Reading side-chain swaps in a minibinder for a THUMP domain-containing protein

The target is a THUMP domain-containing protein from the TACK group.

Target sequence: MWRLLVTTDVGKEQWTWWEILDTIFPYDANVYVRIFNRRGVLLVWSQLPGNQLMKLLMNRLTRAYKLVQFDDCCPARLRDIIFTAKRLVGGLRDISIESEVRGDYLGINEKELTDILIRELNCLGGEKKLMVEVVWDIVGLSLSSRSEGVLRTKRTG

Starting binder: MEELKREIRRAEIRFTDRLNQLFRHIYKEGDPEDPETRAALEAIAEELDTASEIFQRLLDAVDAAQ

Structure prediction before any mutation:
Amino acid sequence: MWRLLVTTDVGKEQWTWWEILDTIFPYDANVYVRIFNRRGVLLVWSQLPGNQLMKLLMNRLTRAYKLVQFDDCCPARLRDIIFTAKRLVGGLRDISIESEVRGDYLGINEKELTDILIRELNCLGGEKKLMVEVVWDIVGLSLSSRSEGVLRTKRTG
Amino acid sequence: MEELKREIRRAEIRFTDRLNQLFRHIYKEGDPEDPETRAALEAIAEELDTASEIFQRLLDAVDAAQ
Repeated sequence: MWRLLVTTDVGKEQWTWWEILDTIFPYDANVYVRIFNRRGVLLVWSQLPGNQLMKLLMNRLTRAYKLVQFDDCCPARLRDIIFTAKRLVGGLRDISIESEVRGDYLGINEKELTDILIRELNCLGGEKKLMVEVVWDIVGLSLSSRSEGVLRTKRTG
Repeated sequence: MEELKREIRRAEIRFTDRLNQLFRHIYKEGDPEDPETRAALEAIAEELDTASEIFQRLLDAVDAAQ
């Protein structure tokens, strides 16, 4: 079960991979971390709940910027994304859509995916947010304002 | 050629899977507080970095063959 997306400094994916395994292994010996090389992104597979993983990792990762917790995941195929998104929103229309598409596996960009999801879900906008994270061939989705934990800021303007 | 690139990426994933297993093995068989055990665990991250460069060179070679 894919639980988290982790963003880190580009070129530090291997060290962040190591830090996640070292931190989580005592609690889940089946923890599994996938690297998306030169993308500053990792995915964490675990039997632990995402909120527990967040708690364990927030003070341990030295090069990570952000953790994103998933409520559900699916393959990076448009039909699967739409089906999973519909299941998560459960008929709610007072939601906004945020999409991030990493890699070229899906074949559409963030704007295209967002527009499709707005149409398919009949969204009117709102405070509740459906977050869709496409990472090559894997998609994580969350319907929660507390799905993110920020460890470091990039000092953005 | 896209199918070949997908196979190279799948091979990278399988290699990373083996490094996860190696990490697990060293962690269980060693004392994770011991400096030599920790050095071995860190060396796995270095091997992953090296492998990542190799897999990227393979992907680049496929692109150049197109």

Every structure and binding outcome here comes from computation, and none has been measured.

In the starting design, our first template, Phe23 on the binder's first helix rests against the target's Trp18, Leu21 and Asp22. Does Phe23Met bring about stronger binding?

Prediction: No, binding roughly matches the template's. The binder shifts, and Met23 settles against target Trp17 and Ile35. A flexible nonpolar chain seems an adequate substitute for the ring, but the template keeps Phe23.

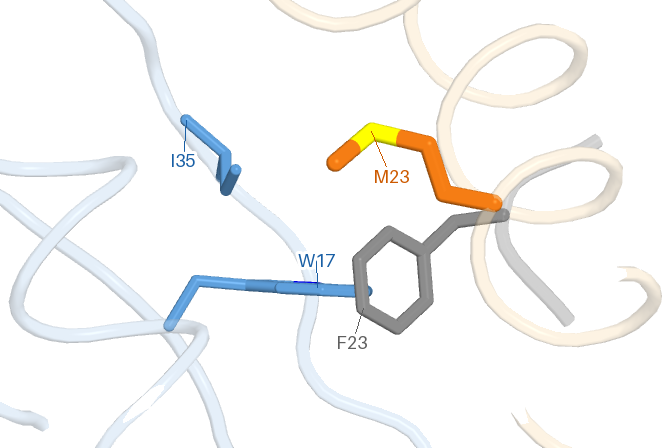
Phe23Met near target Trp17 and Ile35, with the old binder overlaid on the new pose, the old side chain gray, the new one orange and target residues blue. Each close-up shows one of several predicted models, with close polar atoms joined by dashes; the text follows the consensus of the predictions, so the two can differ.

Binder Arg24 leans on target Phe25 and hydrogen-bonds to the backbone of target Ala29. What does Arg24Met do to binding?

Prediction: It greatly enhances binding, and this candidate becomes the template. Met24 lies against target Leu21 and Tyr32, and the binder repositions, gaining a salt bridge from its Glu12 to target Arg39. That largely nonpolar patch probably accommodates methionine more easily than a charged arginine.

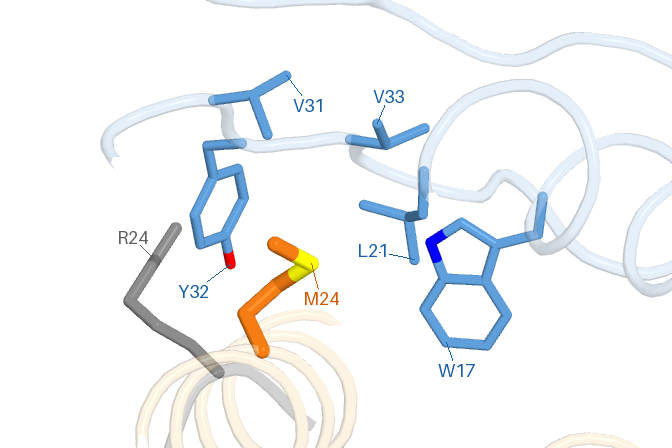
Arg24Met among target Trp17, Leu21 and Tyr32, with the old binder overlaid on the new pose.

Binder Asn20 now hydrogen-bonds to the target's Tyr32 and the backbone of its Val33 and Ile35, while binder Lys28 bonds to the backbone of target Val31. Do Asn20Val and Lys28Ser together undermine what the template does well?

Prediction: Yes, severely. No reliable bound arrangement emerges. Valine's side chain cannot form hydrogen bonds and serine has little reach, so either swap could be responsible.

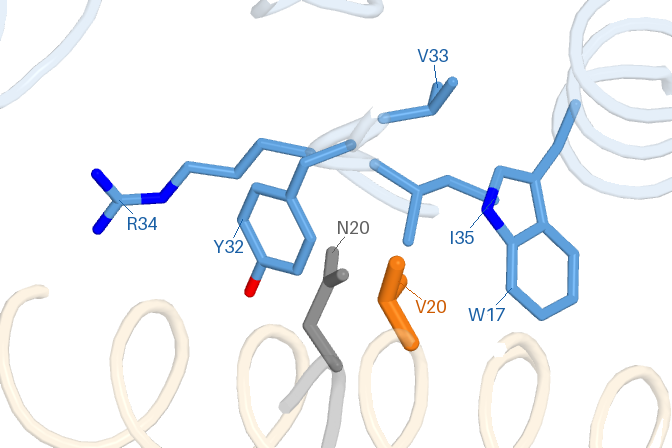
Asn20Val beside target Trp17 and the stretch from Tyr32 to Ile35.

Binder Ile13 nestles against two target loop residues, Phe36 and Trp136. If Ile13Asn were the only difference from the template, would binding remain the same?

Prediction: No, it would fall sharply. The binder can no longer be placed with confidence. A polar amide probably gains too little between these aromatic rings to make up for the water it must shed.

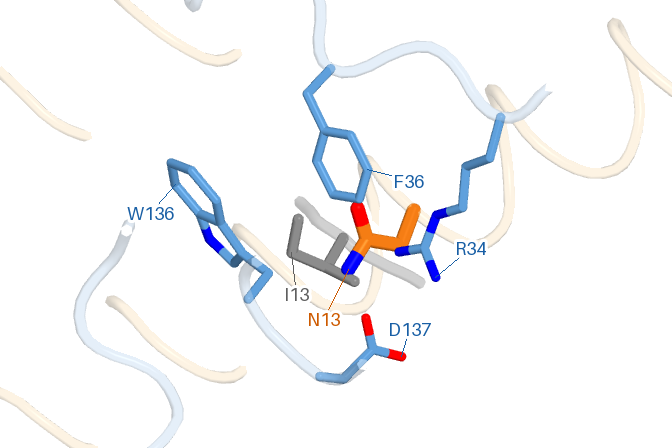
Ile13Asn near target Arg34, Phe36, Trp136 and Asp137.

Binder Asp17 forms a salt bridge with Arg34 on a target strand. If we swap in Asp17Ala, does the binder hold on any differently?

Prediction: Yes, it loses much of its hold, and its position becomes uncertain. Alanine has neither the charge nor the reach to pair with arginine, which suggests that the bridge is an important anchor.

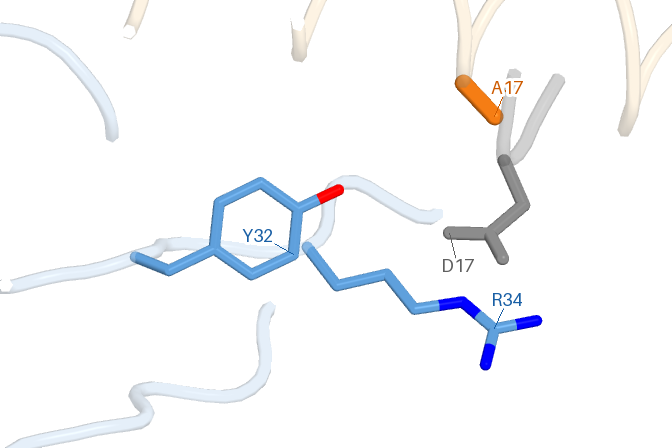
Asp17Ala beside target Tyr32 and Arg34.

Binder Gln21 touches target Tyr32 and bonds to it through its own backbone, while the binder's Arg38, on the second helix, rests on target Trp18. Do Gln21Asp and Arg38Lys bring about stronger binding?

Prediction: Yes, stronger binding results, and both swaps enter the template. Asp21 keeps the backbone bond and adds a side-chain hydrogen bond to target Tyr32, whereas Lys38 makes no lasting contact. The extra bond is a plausible cause, though neither swap is tested alone.

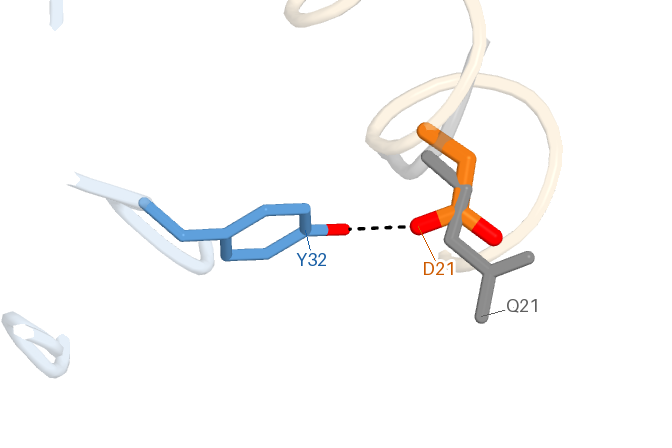
Gln21Asp next to target Tyr32.

Binder Asn20 still bonds to the target's Tyr32 and to its backbone at Val33 and Ile35. What does Asn20Trp do to binding?

Prediction: It badly impairs binding, leaving no trustworthy picture of the complex. Asparagine's small amide can both donate and accept hydrogen bonds along a strand edge. A bulky indole cannot reproduce that pairing and may also crowd the site.

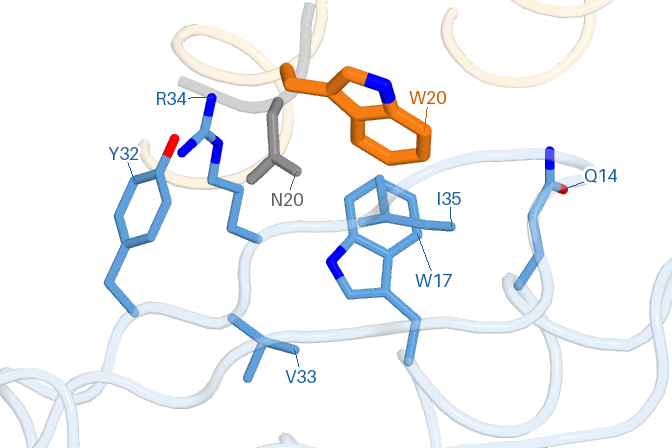
Asn20Trp overlaid on the earlier pose, near target Trp17, Tyr32, Val33 and Ile35.

Return to binder Ile13, against target Phe36 and Trp136. Does Ile13Leu undermine the template's fit?

Prediction: No, it keeps pace. Leu13 stays on target Phe36 and trades Trp136 for Tyr105. Set beside the asparagine candidate, this suggests that nonpolar character matters more here than exact shape. The template is unchanged.

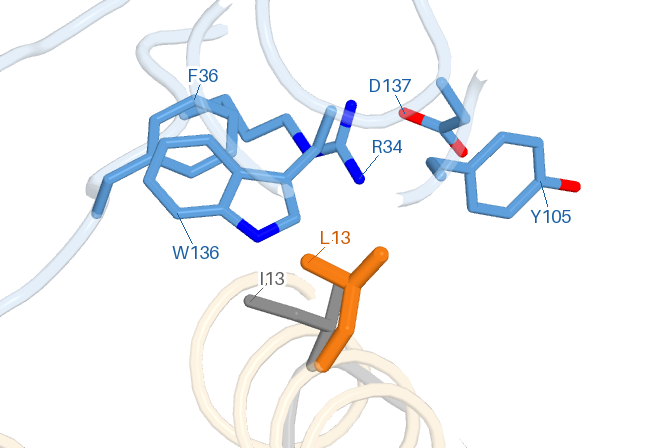
Ile13Leu among target Phe36, Tyr105 and Trp136.

Binder Phe23 covers Trp17, Trp18 and Leu21 on a target helix, and binder Glu53 forms a salt bridge with target Arg38. If Phe23Glu and Glu53Arg were the only differences, would binding remain the same?

Prediction: No, it would drop steeply, with no dependable placement for the binder. One swap puts a charge against a nonpolar surface and the other brings two positive charges together. Either or both could do the damage.

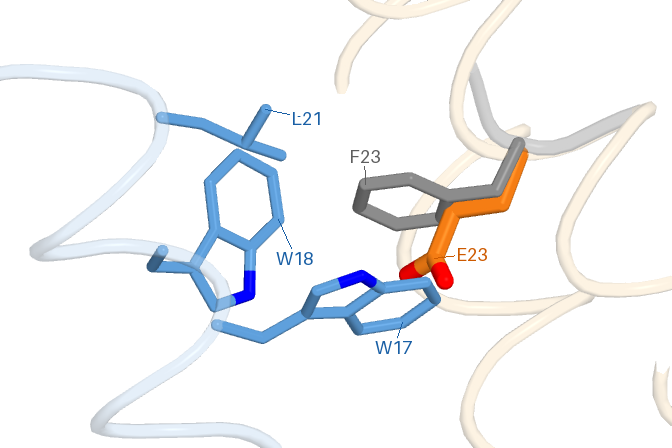
Phe23Glu overlaid on the earlier pose, facing target Trp17, Trp18 and Leu21.

Binder Ile13 meets target Phe36 and Trp136, and binder Phe23 meets target Trp17, Trp18 and Leu21. If we swap in Ile13Met and Phe23Met together, does the binder hold on any differently?

Prediction: Yes, it holds on better, and this candidate becomes the template. Met13 keeps both aromatic partners. Met23 retains only target Trp17, which binder Met24 and Tyr27 now touch as well. Flexible side chains may let the helix settle more comfortably. Phe23Met alone makes little difference in the starting design, but the pose has since changed, so the credit cannot be assigned to either swap.

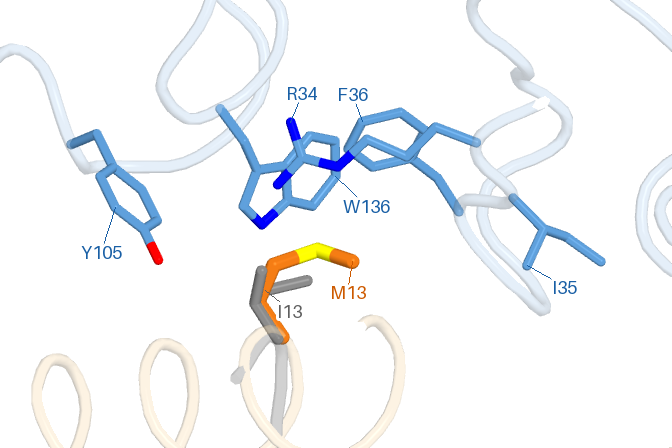
Ile13Met near target Phe36, Tyr105 and Trp136.

On the binder's second helix, Leu48 sits against target Ile35 and Asn37. Does Leu48Tyr bring about stronger binding than the template's?

Prediction: No, binding weakens. Tyr48 keeps both partners, reaches target Phe36 and bonds to the backbone of target Ile35. Elsewhere, however, binder Glu12 loses its bridge to target Arg39, and binder Met13 leaves Phe36. Making room for the ring may disturb the first helix, outweighing the local gains.

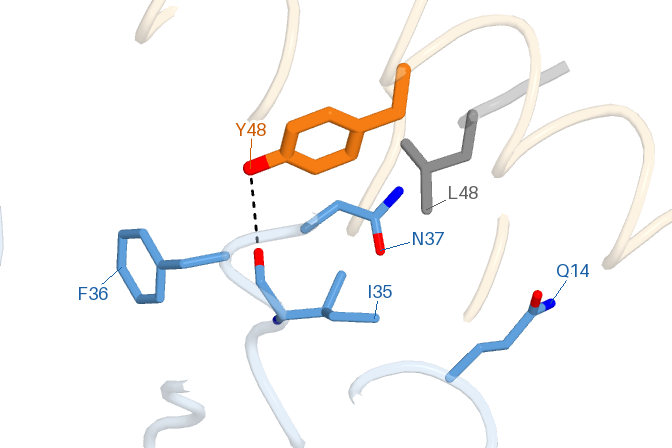
Leu48Tyr beside target Gln14, Ile35, Phe36 and Asn37.

Binder Arg6 only grazes target Asp104, while binder Met24 fits among target Trp17, Leu21 and Tyr32. What do Arg6Glu and Met24Arg together do to binding?

Prediction: They greatly impair it. Arg24 bonds to the target backbone at Asn30 and Val31 but gives up Trp17 and Leu21, and Glu6 brings a negative charge close to target Asp104. Lost nonpolar packing would agree with the earlier Arg24Met result, although repulsion may contribute too.

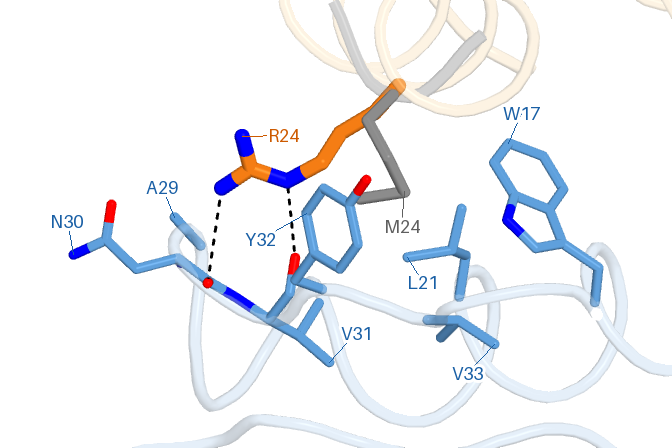
Met24Arg among target Trp17, Leu21, Asn30, Val31 and Tyr32.

Consider binder Leu48 again, next to target Ile35 and Asn37. Does Leu48Phe undermine what the template does well?

Prediction: Yes, it undermines binding. Phe48 touches only target Asn37, and the bridge from binder Glu12 to target Arg39 again disappears. Since both aromatic swaps fare worse, the rigid ring is a likelier problem than tyrosine's hydroxyl.

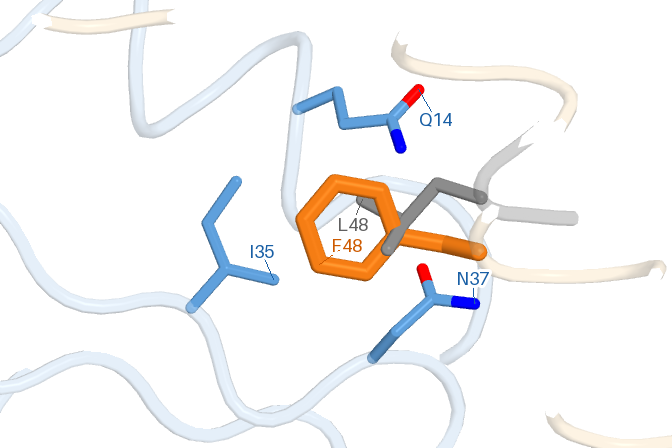
Leu48Phe near target Gln14, Ile35 and Asn37.

Binder Ile44 has no consistent partner on the target, while binder Leu48, a turn away, contacts target Ile35 and Asn37. If Ile44Leu and Leu48Met were the only differences, would binding remain the same?

Prediction: Yes, it would stay about the same. Leu44 likewise finds no steady partner, and Met48 preserves both contacts, probably because it resembles leucine in size and greasiness. Neither swap is carried forward.

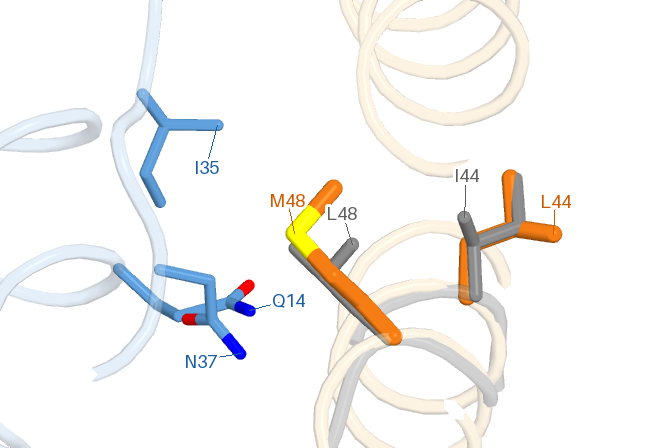
Leu48Met and Ile44Leu with target Gln14, Ile35 and Asn37.

Binder Asp17 pairs with target Arg34, and binder Asn20 hydrogen-bonds along the same strand. If we swap in Asp17Thr and Asn20Leu, does the binder hold on any differently?

Prediction: Yes, its hold is far weaker. Thr17 merely brushes target Tyr32 and Arg34, and Leu20 lies against target Arg34 and Ile35 without hydrogen bonds. Packing apparently cannot replace these polar links, though the share of each swap is unknown.

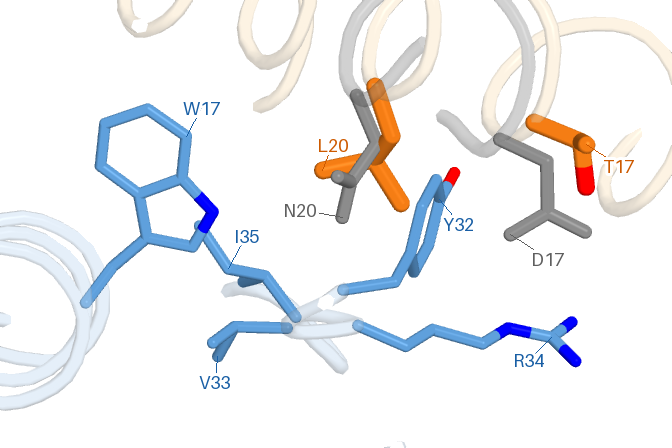
Asn20Leu and Asp17Thr along target Tyr32, Val33, Arg34 and Ile35.

Near the start of the first helix, binder Arg6 makes only glancing contact with target Asp104. Does Arg6Gly bring about stronger binding?

Prediction: No, binding is about level with the template's, and Arg6 stays. Gly6 also hardly meets target Asp104. Removing the whole side chain has little effect, so this position probably lies at the fringe of the interface.

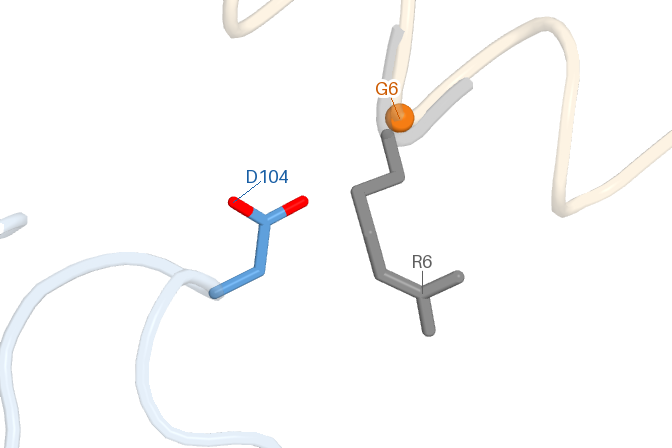
Arg6Gly near target Asp104.

Binder Asn20 offers its amide to target Tyr32 and the backbone of target Val33 and Ile35. What does Asn20Glu do to binding?

Prediction: It severely impairs binding. Glu20 keeps a bond to the backbone of target Ile35 but loses those to Val33 and Tyr32. Glutamate is longer and, when charged, cannot donate a hydrogen bond, so being polar is apparently not enough.

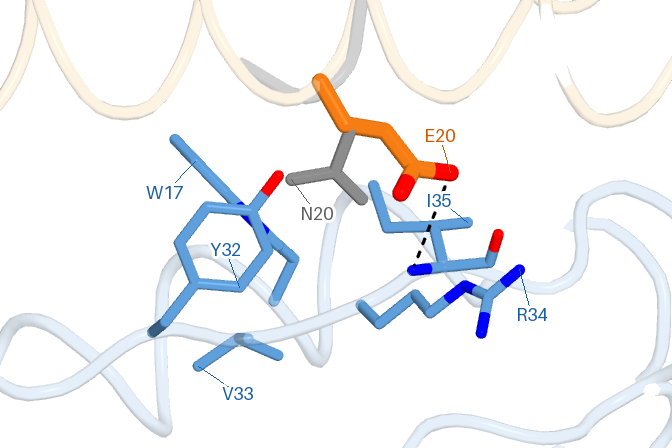
Asn20Glu beside target Tyr32, Val33, Arg34 and Ile35.

Binder Leu48 occupies the space beside target Ile35 and Asn37. Does Leu48Ala undermine the template's grip?

Prediction: Yes, the grip weakens. Ala48 bonds to target Asn37 through its backbone but no longer reaches Ile35, and binder Asn20 loses its bond to that residue's backbone. Alanine seems too small for a space where aromatic rings seem too bulky.

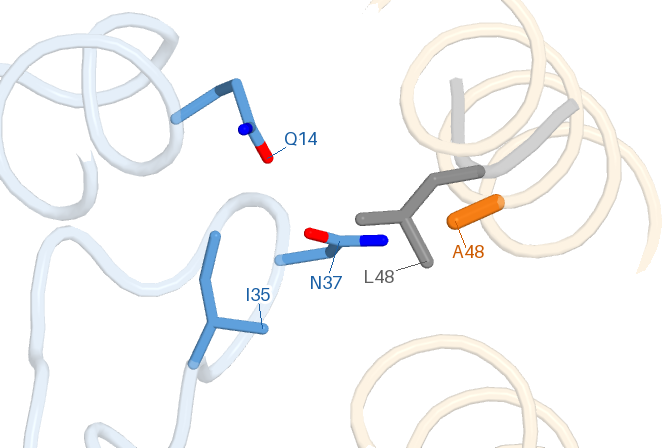
Leu48Ala with target Gln14, Ile35 and Asn37.

Binder Asp21 hydrogen-bonds to target Tyr32, while binder Lys28 lies on the target's Phe25 and bonds to its backbone at Ala29 and Val31. If Asp21Ser and Lys28Leu were the only differences, would binding remain the same?

Prediction: Yes, it would be much the same, and the template stands. Ser21 bonds to target Tyr32 through its backbone, and Leu28 keeps only the contact with target Phe25. The contacts do not explain why losing lysine's hydrogen bonds costs so little.

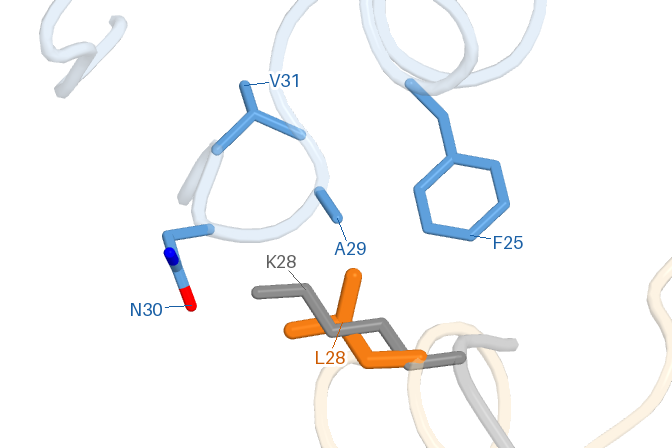
Lys28Leu near target Phe25, Ala29, Asn30 and Val31.

The best design overall carries Ile13Met, Gln21Asp, Phe23Met, Arg24Met and Arg38Lys. It is predicted to bind far better than the start, and its interface is modelled with confidence.

Final binder: MEELKREIRRAEMRFTDRLNDLMMHIYKEGDPEDPETKAALEAIAEELDTASEIFQRLLDAVDAAQ

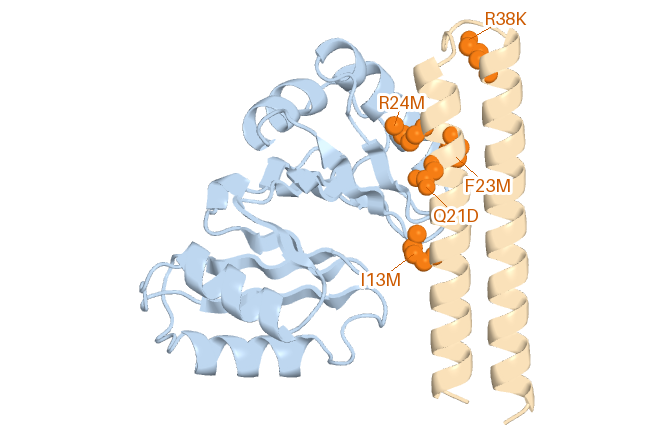
The final complex, with the target pale blue, the binder pale orange and side chains that differ from the start as orange spheres.

The predictions favor a first helix with precise polar partners for the target strand from Tyr32 to Ile35. Binder Asn20 pairs with the strand's backbone, and every candidate replacing it is predicted to bind far worse. Binder Asp17 supplies a negative charge for target Arg34.

Around that polar center, the predictions favor nonpolar binder side chains: methionine at 24 against target Trp17, Leu21 and Tyr32; methionine, isoleucine or leucine at 13 against target Phe36; and methionine or phenylalanine at 23 against target Trp17. On the second helix, position 48 suits a medium-sized chain such as leucine or methionine. Binder positions 6, 21, 28 and 44 appear to allow some variation.

The choices predicted to hurt are arginine at binder position 24, asparagine at 13, an aromatic ring or alanine at 48, and giving up Asp17 or Asn20. Glutamate at 6 or 23 and arginine at 53 also deserve caution, although each appears only alongside another swap.